Antibody recognition of a strand surface on a Pseudomonas cupin

A single cysteine, the only one in the target sequence, lies in a stretch where acidic side chains mingle with aromatic ones. This stretch forms the centre of the site considered here, on a Pseudomonas (S)-ureidoglycine aminohydrolase cupin domain-containing protein. The binder is an antibody Fv. All structures are predictions, and every verdict on binding is calculated from them rather than measured.

Target sequence: MIKVETPDSRQLEVISTWQTWEKEVCEFDWSYTQKEQFYILEGSAIISAKPSEQVAIKPGDFVTIEKGVESRWTITSAIKKHFKFFP

Starting Fv: VH: DVQLVESGGGLVQPGGSRKLSCAASGFTFSDHPMHWVRQAPEMGLEWVAYIGVLLGFTYYGDTVKGRFTISRDNPKNTLFLQMTSLRSEDTAMYYCARDLMILSKDGRNKPYWGQGTSVTVSS VL: NIMLTQSPSSLAVSAGERVTMSCKSTQSLSFHGNDMYSLAWYQQKPGQSPKLLIYWASKRYSGVPDRFTGSGSGTDFTLTINSVQPEDLAVYYCHQYYYGHTFGGGTKLEIK

Co-folded model of the target and the binder:
């Protein structure tokens, strides 16, 4: 459902071309109608997914969230990430 | 039957301190992010502070950062705003608000505002 | 910091007239690069707290009359009241929640 990895340098080259997104300390729900992959540049968050999956993310993490995930984001330090949605 | 009732306003001298309270009822208080928003006389709305649910993390507007502290007492269904080093420009109606970030399709993100409590900073 | 500029600052119209007011952001409010814009419109009647009218730039909140329509994209947003009623006397604020929280300066609507 949620996968956290450390990308290699070839993956980072591709990821660096993706759009960026920033968000302050906050909490929100997000329903994934598309798969998202993202790489954390700054900040930290806890992502909770139903029924009971919870992961902490930090700079350097490459995260995959599958289509259909019902999540809650708790941003604990202002996030900056490269991201891409996949059909 | 959601209610948010602010109290603790009044007249205060510059440099002074004041603690505002917001009593919540009609919903599960501990499940909702909370905010303070203020409005100076005959002026627009200014967002002041946020406090979260899971870890209770906070975020402040630039004009109050370092002087104001938002906190919550979940067992007592109460939100607080501790204000210090008050200035004349802090004179405003202070509103307690619920769920101001509206990203869900519906249901859970139902913003509610209290009626406000007035703070006047004057010598 | 994201700034919101509303125009006009005030206007007066007769009941039944169409009213359009503007909110401009210093940066795009597009959430996830799509048609979800993190912008809301609030109505504040005299002596009352603000009430939500529109969120996601164009979606009417529950119980809001059909005459209120939100539109726009990117940095430019519009609230339209198609046939103004006497009870619409209020100040209207736009609110961004894309990053932090900012309110526009408001547009005061008076009924002649």
């Amino acid at each position: 459902m949620i996968k956290v990895e450390t990308p290699d340098s070839r993956q980072l080259e591709v990821i660096s071309t993706w759009q960026t997104w920033e968000k302050e300390v906050c909490e929100f729900d997000w329903s994934y109608t598309q798969k998202e992959q993202f790489y954390i540049l700054e900040g930290s968050a806890i992502i909770s997914a139903k029924p009971s999956e919870q992961v902490a993310i930090k700079p350097g993490d490459f995260v995959t969230i599958e289509k259909g995930v019902e999540s809650r984001w708790t941003i604990t330090s202002a996030i900056k990430k490269h991201f891409k949605f996949f059909p | 039957d959601v209610q948010l009732v602010e109290s603790g306003g009044g007249l205060v001298q510059p440099g002074g301190s004041r603690k505002l309270s917001c009593a919540a009822s009609g919903f599960t208080f501990s499940d909702h992010p909370m905010h303070w928003v203020r409005q100076a006389p005959e002026m627009g709305l200014e967002w002041v502070a946020y406090i979260g649910v899971l870890l209770g993390f906070t975020y402040y507007g630039d004009t109050v950062k370092g002087r104001f502290t938002i906190s919550r007492d979940n067992p007592k269904n109460t939100l607080f705003l501790q204000m210090t080093s008050l200035r004349s420009e802090d004179t405003a109606m202070y509103y307690c608000a619920r769920d101001l970030m509206i990203l869900s399709k519906d249901g859970r993100n139902k913003p509610y505002w209290g009626q406000g409590t007035s703070v006047t900073v004057s010598s | 910091n994201i700034m919101l500029t509303q125009s006009p600052s005030s206007l007066a119209v007769s009941a039944g007239e169409r009213v359009t007011m503007s909110c401009k952001s210093t940066q795009s409010l597009s959430f996830h690069g799509n048609d979800m814009y993190s912008l809301a419109w609030y109505q504040q009647k005299p002596g009352q707290s603000p009430k939500l009218l529109i969120y996601w730039a164009s979606k009417r909140y529950s119980g809001v009359p059909d005459r209120f329509t939100g539109s726009g994209s990117g940095t430019d947003f519009t609230l339209t009241i198609n046939s103004v009623q006497p009870e619409d006397l209020a100040v209207y604020y736009c609110h961004q929640y894309y990053y932090g929280h900012t309110f526009g300066g408001g547009t005061k609507l008076e009924i002649k």

Numbering is sequential along each chain. Binder residues are marked VH or VL, and unmarked residues belong to the target. At the outset, CDR-H2 lies along Val25, Cys26 and Glu27, while CDR-H3 covers Phe28. CDR-L3 follows Glu22 to Glu24, and CDR-L1 meets Trp21, Trp30 and Phe85. Each design is compared with the reference, the best design so far, which is initially the starting Fv.

1. Introduced into the reference, VH Y50N/L103A produces a large loss in predicted binding. In the reference, VH Tyr50 rests on Val25 and Cys26 and hydrogen-bonds to Glu27, while VH Leu103 covers Phe28. The variant cannot be placed reliably. Both changes remove nonpolar surface, a plausible cause, although their shares cannot be separated.

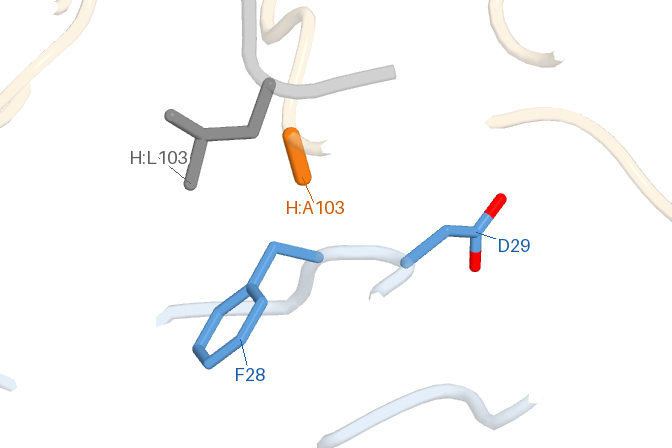
VH L103A beside Phe28 and Asp29, with the old side chain gray, the new one orange and target residues blue. Throughout, dashed lines are the polar contacts of just the one model drawn; the text counts only contacts that most of the models share.

2. Carrying VH G52H and VL G100H, the Fv is expected to be a weaker binder than the reference. VH Gly52 only grazes Glu27, and VL Gly100 makes a backbone hydrogen bond to Glu24. No dependable complex emerges, and either histidine may crowd a place where the chains approach closely.

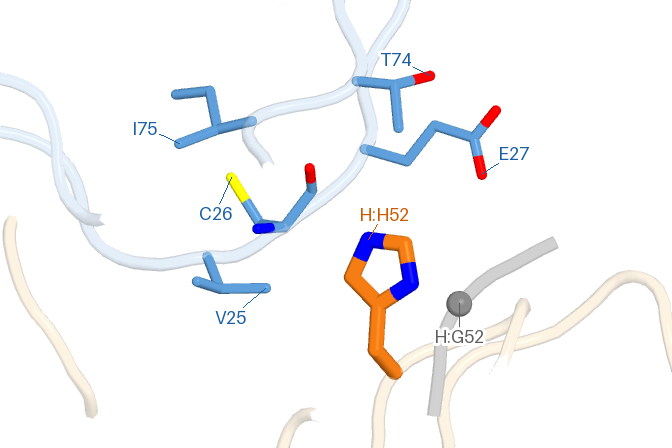
VH G52H with Val25, Cys26, Glu27 and Thr74.

3. Grafting VH G52S onto the reference leaves its modelled grip about the same. The serine packs against Glu27, as does VH Val53 now, and VH Arg108 no longer sits near the like-charged Lys50. A small side chain therefore seems to fit, but the added contact brings no evident advantage, and glycine is kept.

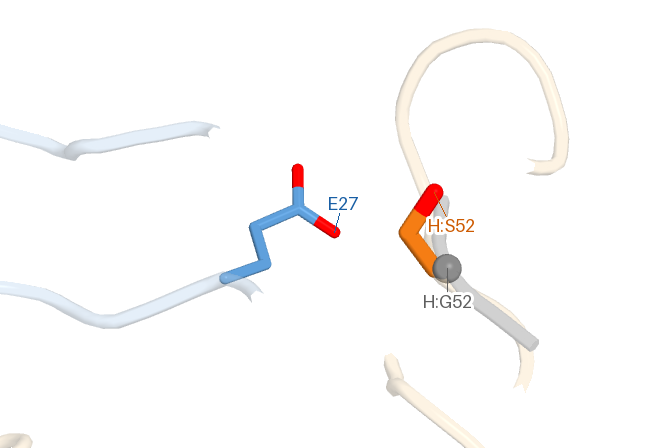
VH G52S next to Glu27.

4. Against the reference, the VL Y98V/Y99R variant loses on predicted affinity. VL Tyr98 ordinarily makes a backbone hydrogen bond to Lys23, and VL Tyr99 lies across Glu22, Lys23 and Glu24. The variant's position is uncertain, but losing the two rings may remove both packing and support for CDR-L3.

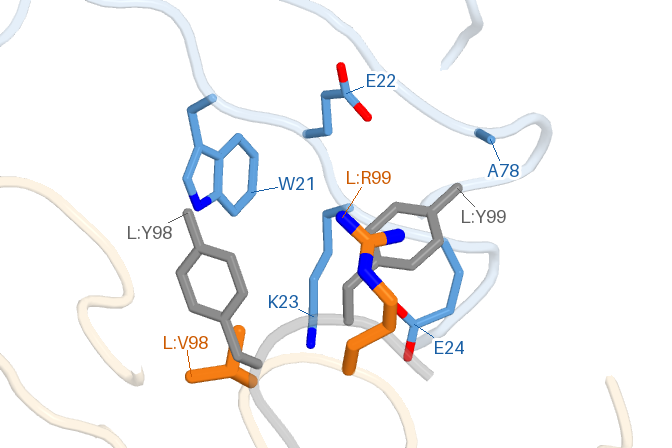
VL Y98V/Y99R facing Trp21, Glu22, Lys23 and Glu24.

5. With VL G100K, the Fv is predicted to rank far below the reference as a binder. A lysine might seem to suit Glu24, yet no convincing arrangement is found. This single change suggests that the backbone bond to Glu24 depends on the small size or conformational freedom of glycine, in keeping with design 2.

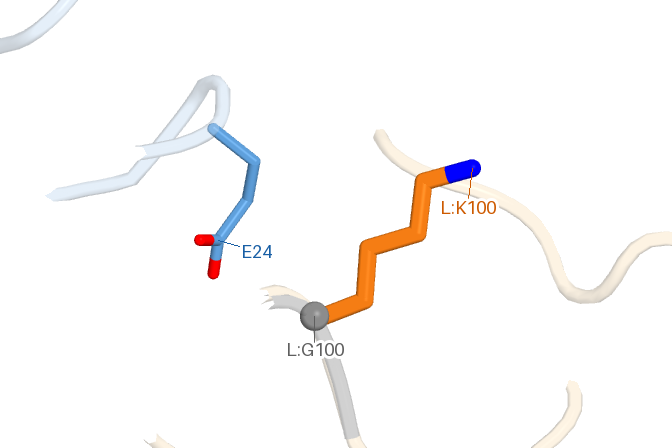
VL G100K near Glu24, superimposed on the earlier design's pose.

6. For VH R108Q with VL Y99K, the predicted consequence for complex formation is a large loss. Glutamine cannot form the salt bridge of VH Arg108 with Asp29, and lysine lacks the flat face that VL Tyr99 lays on Glu22 to Glu24. Either could be responsible, and the new contacts remain unresolved.

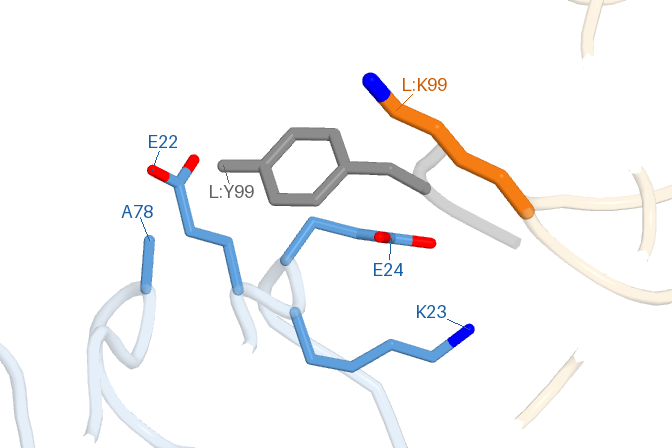
VL Y99K with Glu22, Lys23, Glu24 and Ala78.

7. Introduced together, VH Y50F and VL Y99G sharply reduce computed binding. Phenylalanine keeps the ring used against Val25 and Cys26 but lacks the hydroxyl available to Glu27, while glycine removes the VL Tyr99 side chain altogether. The complex is poorly defined, and the pairing leaves the value of the hydroxyl unknown.

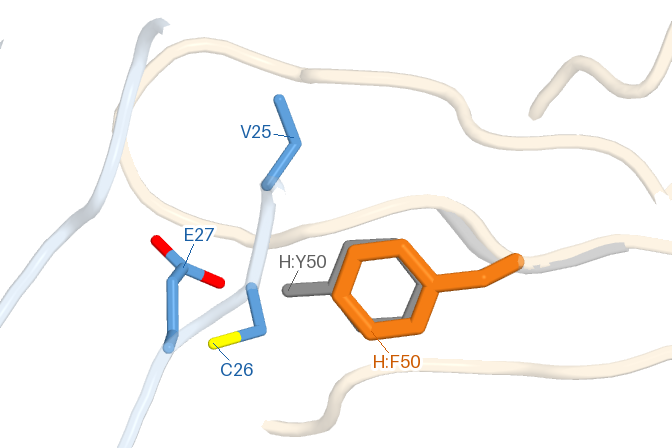
VH Y50F beside Val25, Cys26 and Glu27, overlaid on the earlier design's pose.

8. Carrying VH G52T/V53L, the Fv is predicted to be a weaker binder than the reference. Both changes add bulk where VH Val53 makes a backbone hydrogen bond to Glu27, and no reliable placement results. Serine is tolerated at VH position 52, so the branched threonine may exceed the available room, but the leucine could equally be the cause.

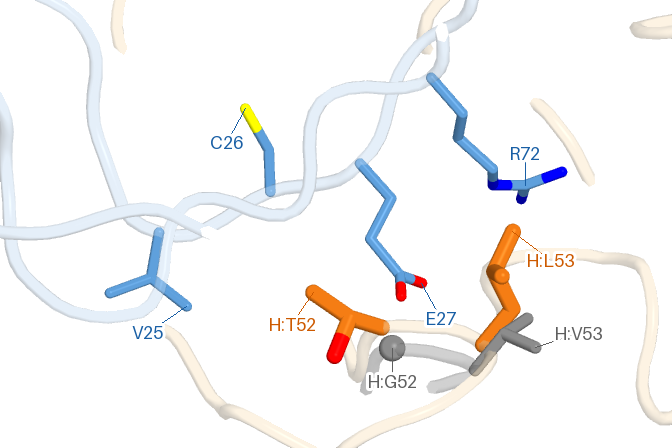
VH G52T/V53L with Val25, Cys26, Glu27 and Arg72, set onto the earlier design's pose.

9. Grafting VL H32V onto the reference greatly loosens its predicted grip. VL His32 packs against Phe85, whereas the valine variant settles into no trustworthy orientation. The modest original contact belies the size of the effect. This aromatic corner of the target appears to favor a flat, polar ring over a short aliphatic branch.

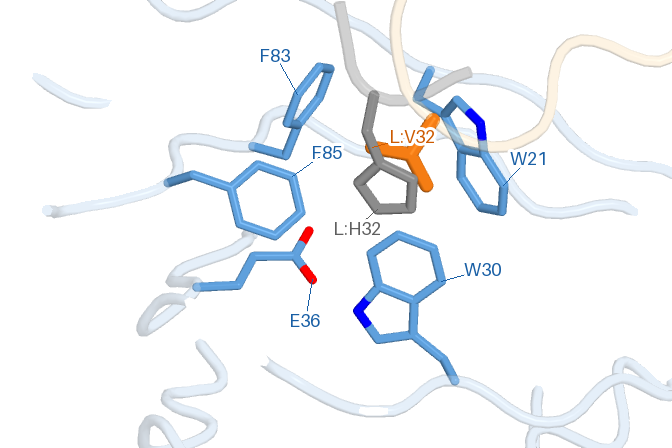
VL H32V among Trp21, Trp30, Glu36, Phe83 and Phe85.

10. Against the reference, the VL Y99W variant loses heavily on computed affinity. Tryptophan remains aromatic, yet the fit of VL Tyr99 over Glu22 to Glu24 gives way to an uncertain complex. Aromaticity alone is apparently insufficient, and the size or hydroxyl of tyrosine may matter.

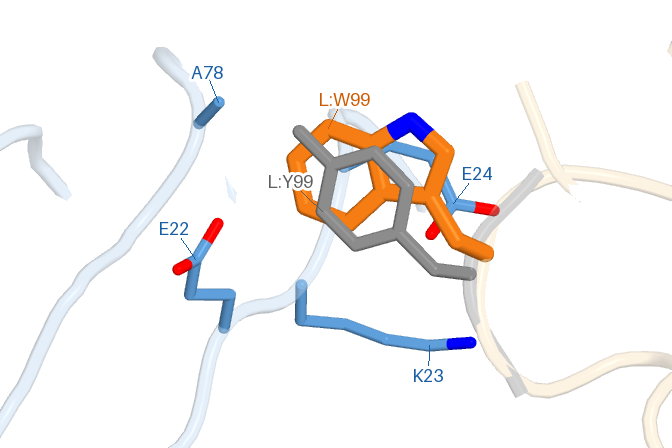
VL Y99W opposite Glu22, Lys23, Glu24 and Ala78.

11. With VH G52K and VL Y97F, the Fv is expected to fall far below the reference as a binder. The backbone bond between VL Tyr97 and Lys23 might survive the change, but the prediction is too unsure to tell. Crowding by lysine near Glu27 would agree with the other larger residues tried at VH position 52, none of which is tested alone.

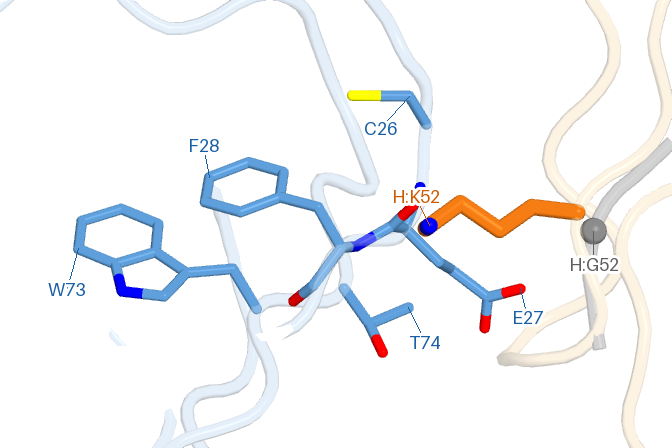
VH G52K near Cys26, Glu27, Phe28 and Thr74, superimposed on the earlier design's pose.

12. For VH L55K with VL H32S, the expected effect on complex formation is a large loss. VH Leu55 only brushes Glu27, Ile46 and Thr76, while VL His32 rests on Phe85. No firm arrangement is obtained. In light of design 9, removal of the histidine ring could suffice, so little can be concluded about the lysine.

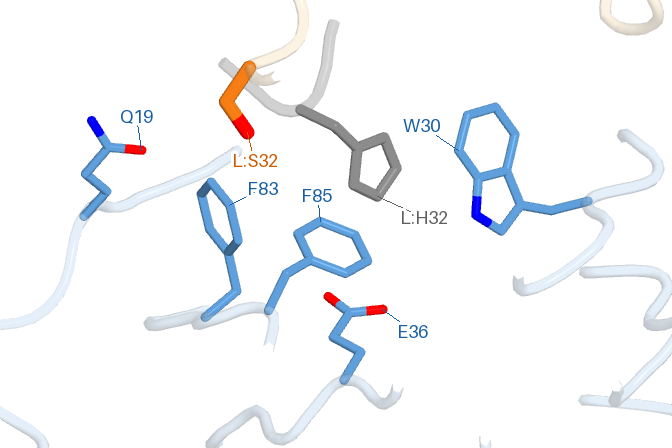
VL H32S with Trp30, Glu36, Phe83 and Phe85, overlaid on the earlier design's pose.

13. Introduced into the reference, VH F57W produces a steep drop in predicted binding. VH Phe57 lies against Val25 and Thr76, and the tryptophan variant cannot be positioned with confidence. The larger indole may be difficult to accommodate at this edge of the site.

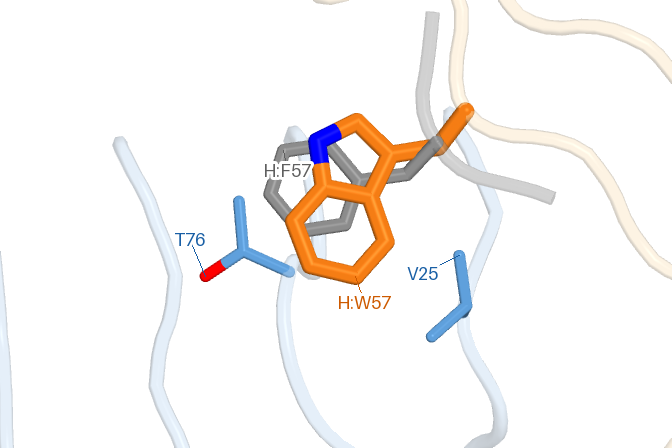
VH F57W beside Val25 and Thr76.

14. Carrying VH D31I/M101L, the Fv is predicted to be a stronger binder, and it becomes the reference. VH Ile31 only skims Arg72, as the aspartate did. VH Leu101 keeps the methionine's packing on Cys26 and Phe28 but gives up Lys23, and VH Arg108 is no longer close to Lys50. A less flexible side chain may suit this nonpolar patch, although the contacts do not clearly explain the gain or assign it to either change.

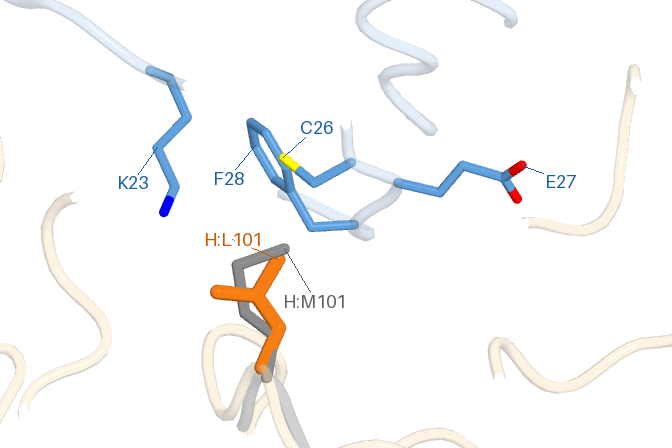
VH M101L with Lys23, Cys26, Glu27 and Phe28.

15. Grafting VH L103I onto the reference improves its modelled grip, and the change is carried forward. The leucine packs on Phe28, whereas isoleucine also reaches Trp30. The neighbouring VH Ser104 now rests on Asp29 and hydrogen-bonds to its backbone. Since the two residues are isomers, the gain presumably reflects shape, with branching nearer the backbone seating CDR-H3 better on the aromatic pair.

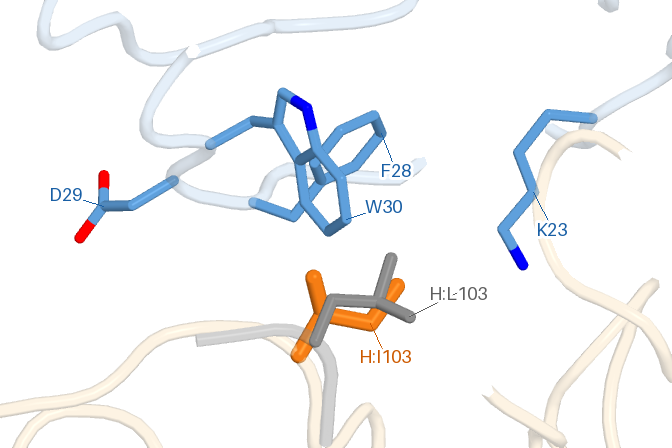
VH L103I facing Phe28, Asp29 and Trp30.

16. Against the reference, the VL Y99R variant loses heavily on predicted affinity. Arginine forms a salt bridge with Glu22 but surrenders the tyrosine's packing along Glu22 to Glu24. VH Ser104 also loses its hold on Asp29. A new backbone bond between VH Ile31 and Arg72, and the departure of VH Arg108 from that like charge, do not compensate. The close fit of tyrosine appears to be worth more than the charge pair.

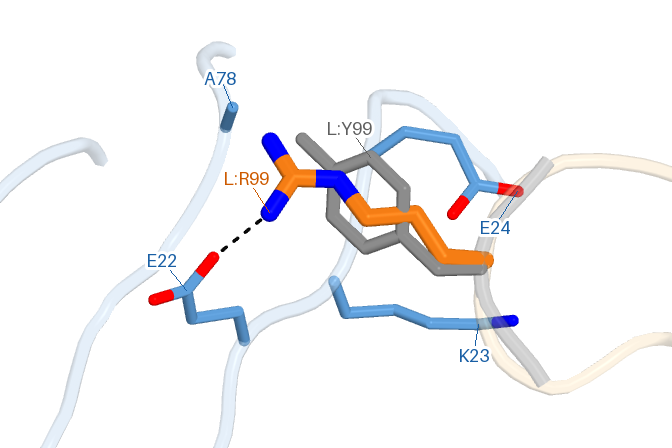
VL Y99R with Glu22, Lys23, Glu24 and Ala78.

17. With VH F57S/Y59R, the Fv is predicted to rank above the reference as a binder, and both changes are kept. VH Ser57 abandons Thr76 and scarcely meets Val25. VH Arg59 retains the tyrosine's contact with Glu24 and extends to Val25, perhaps using room vacated by the phenyl ring. Its charge may suit the acidic surroundings, though no salt bridge is seen and neither change is isolated.

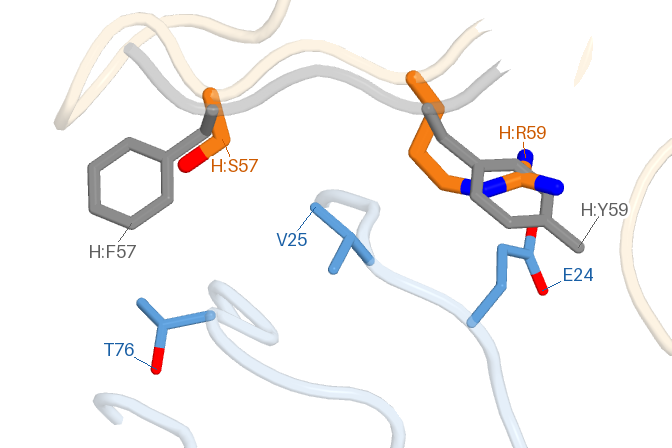
VH F57S/Y59R beside Glu24, Val25 and Thr76.

Design 17 is the best overall. It carries VH D31I/F57S/Y59R/M101L/L103I with an unchanged VL, has a confidently modelled interface, and is predicted to bind far better than the starting Fv.

Final Fv: VH: DVQLVESGGGLVQPGGSRKLSCAASGFTFSIHPMHWVRQAPEMGLEWVAYIGVLLGSTRYGDTVKGRFTISRDNPKNTLFLQMTSLRSEDTAMYYCARDLLIISKDGRNKPYWGQGTSVTVSS VL: NIMLTQSPSSLAVSAGERVTMSCKSTQSLSFHGNDMYSLAWYQQKPGQSPKLLIYWASKRYSGVPDRFTGSGSGTDFTLTINSVQPEDLAVYYCHQYYYGHTFGGGTKLEIK

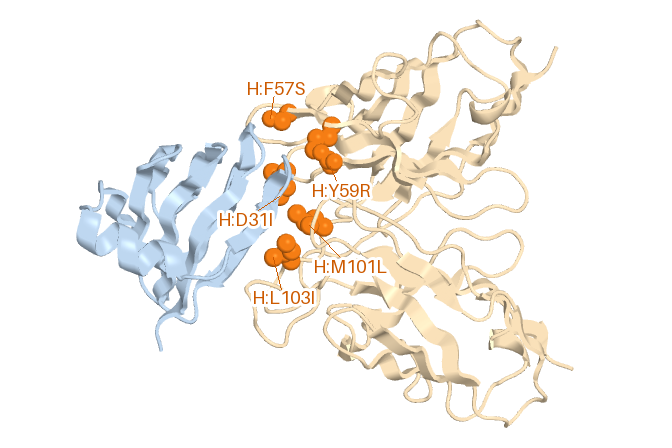
The final complex, with the target pale blue, the binder pale orange and the side chains that differ from the start as orange spheres.

The predictions favor a binder that follows the target from Trp21 to Trp30 with backbone hydrogen bonds and closely fitted side chains. VL Tyr97, Tyr98 and Gly100 bond to Lys23 and Glu24, while VH Tyr50, Val53 and Leu54 bond to Glu27. Branched aliphatic residues at VH positions 101 and 103 suit Cys26, Phe28 and Trp30. Rings are favored at VL Tyr99 and at VL His32, which in the final model lies among Trp21, Lys81, Phe83 and Phe85 and hydrogen-bonds to Lys81. The adjacent VL Phe31 covers both tryptophans, although it is never varied. Over Glu24 and Val25, VH Arg59 paired with a small residue at VH position 57 is preferred.

The same predictions argue against enlarging VL Gly100, against tryptophan at VH position 57 or VL position 99 and, less certainly, against replacing VH Tyr50 or exceeding serine in size at VH position 52. Despite the many acidic residues of the site, positive charge is not favored where it displaces a well-fitted ring such as VL Tyr99 or crowds a backbone contact.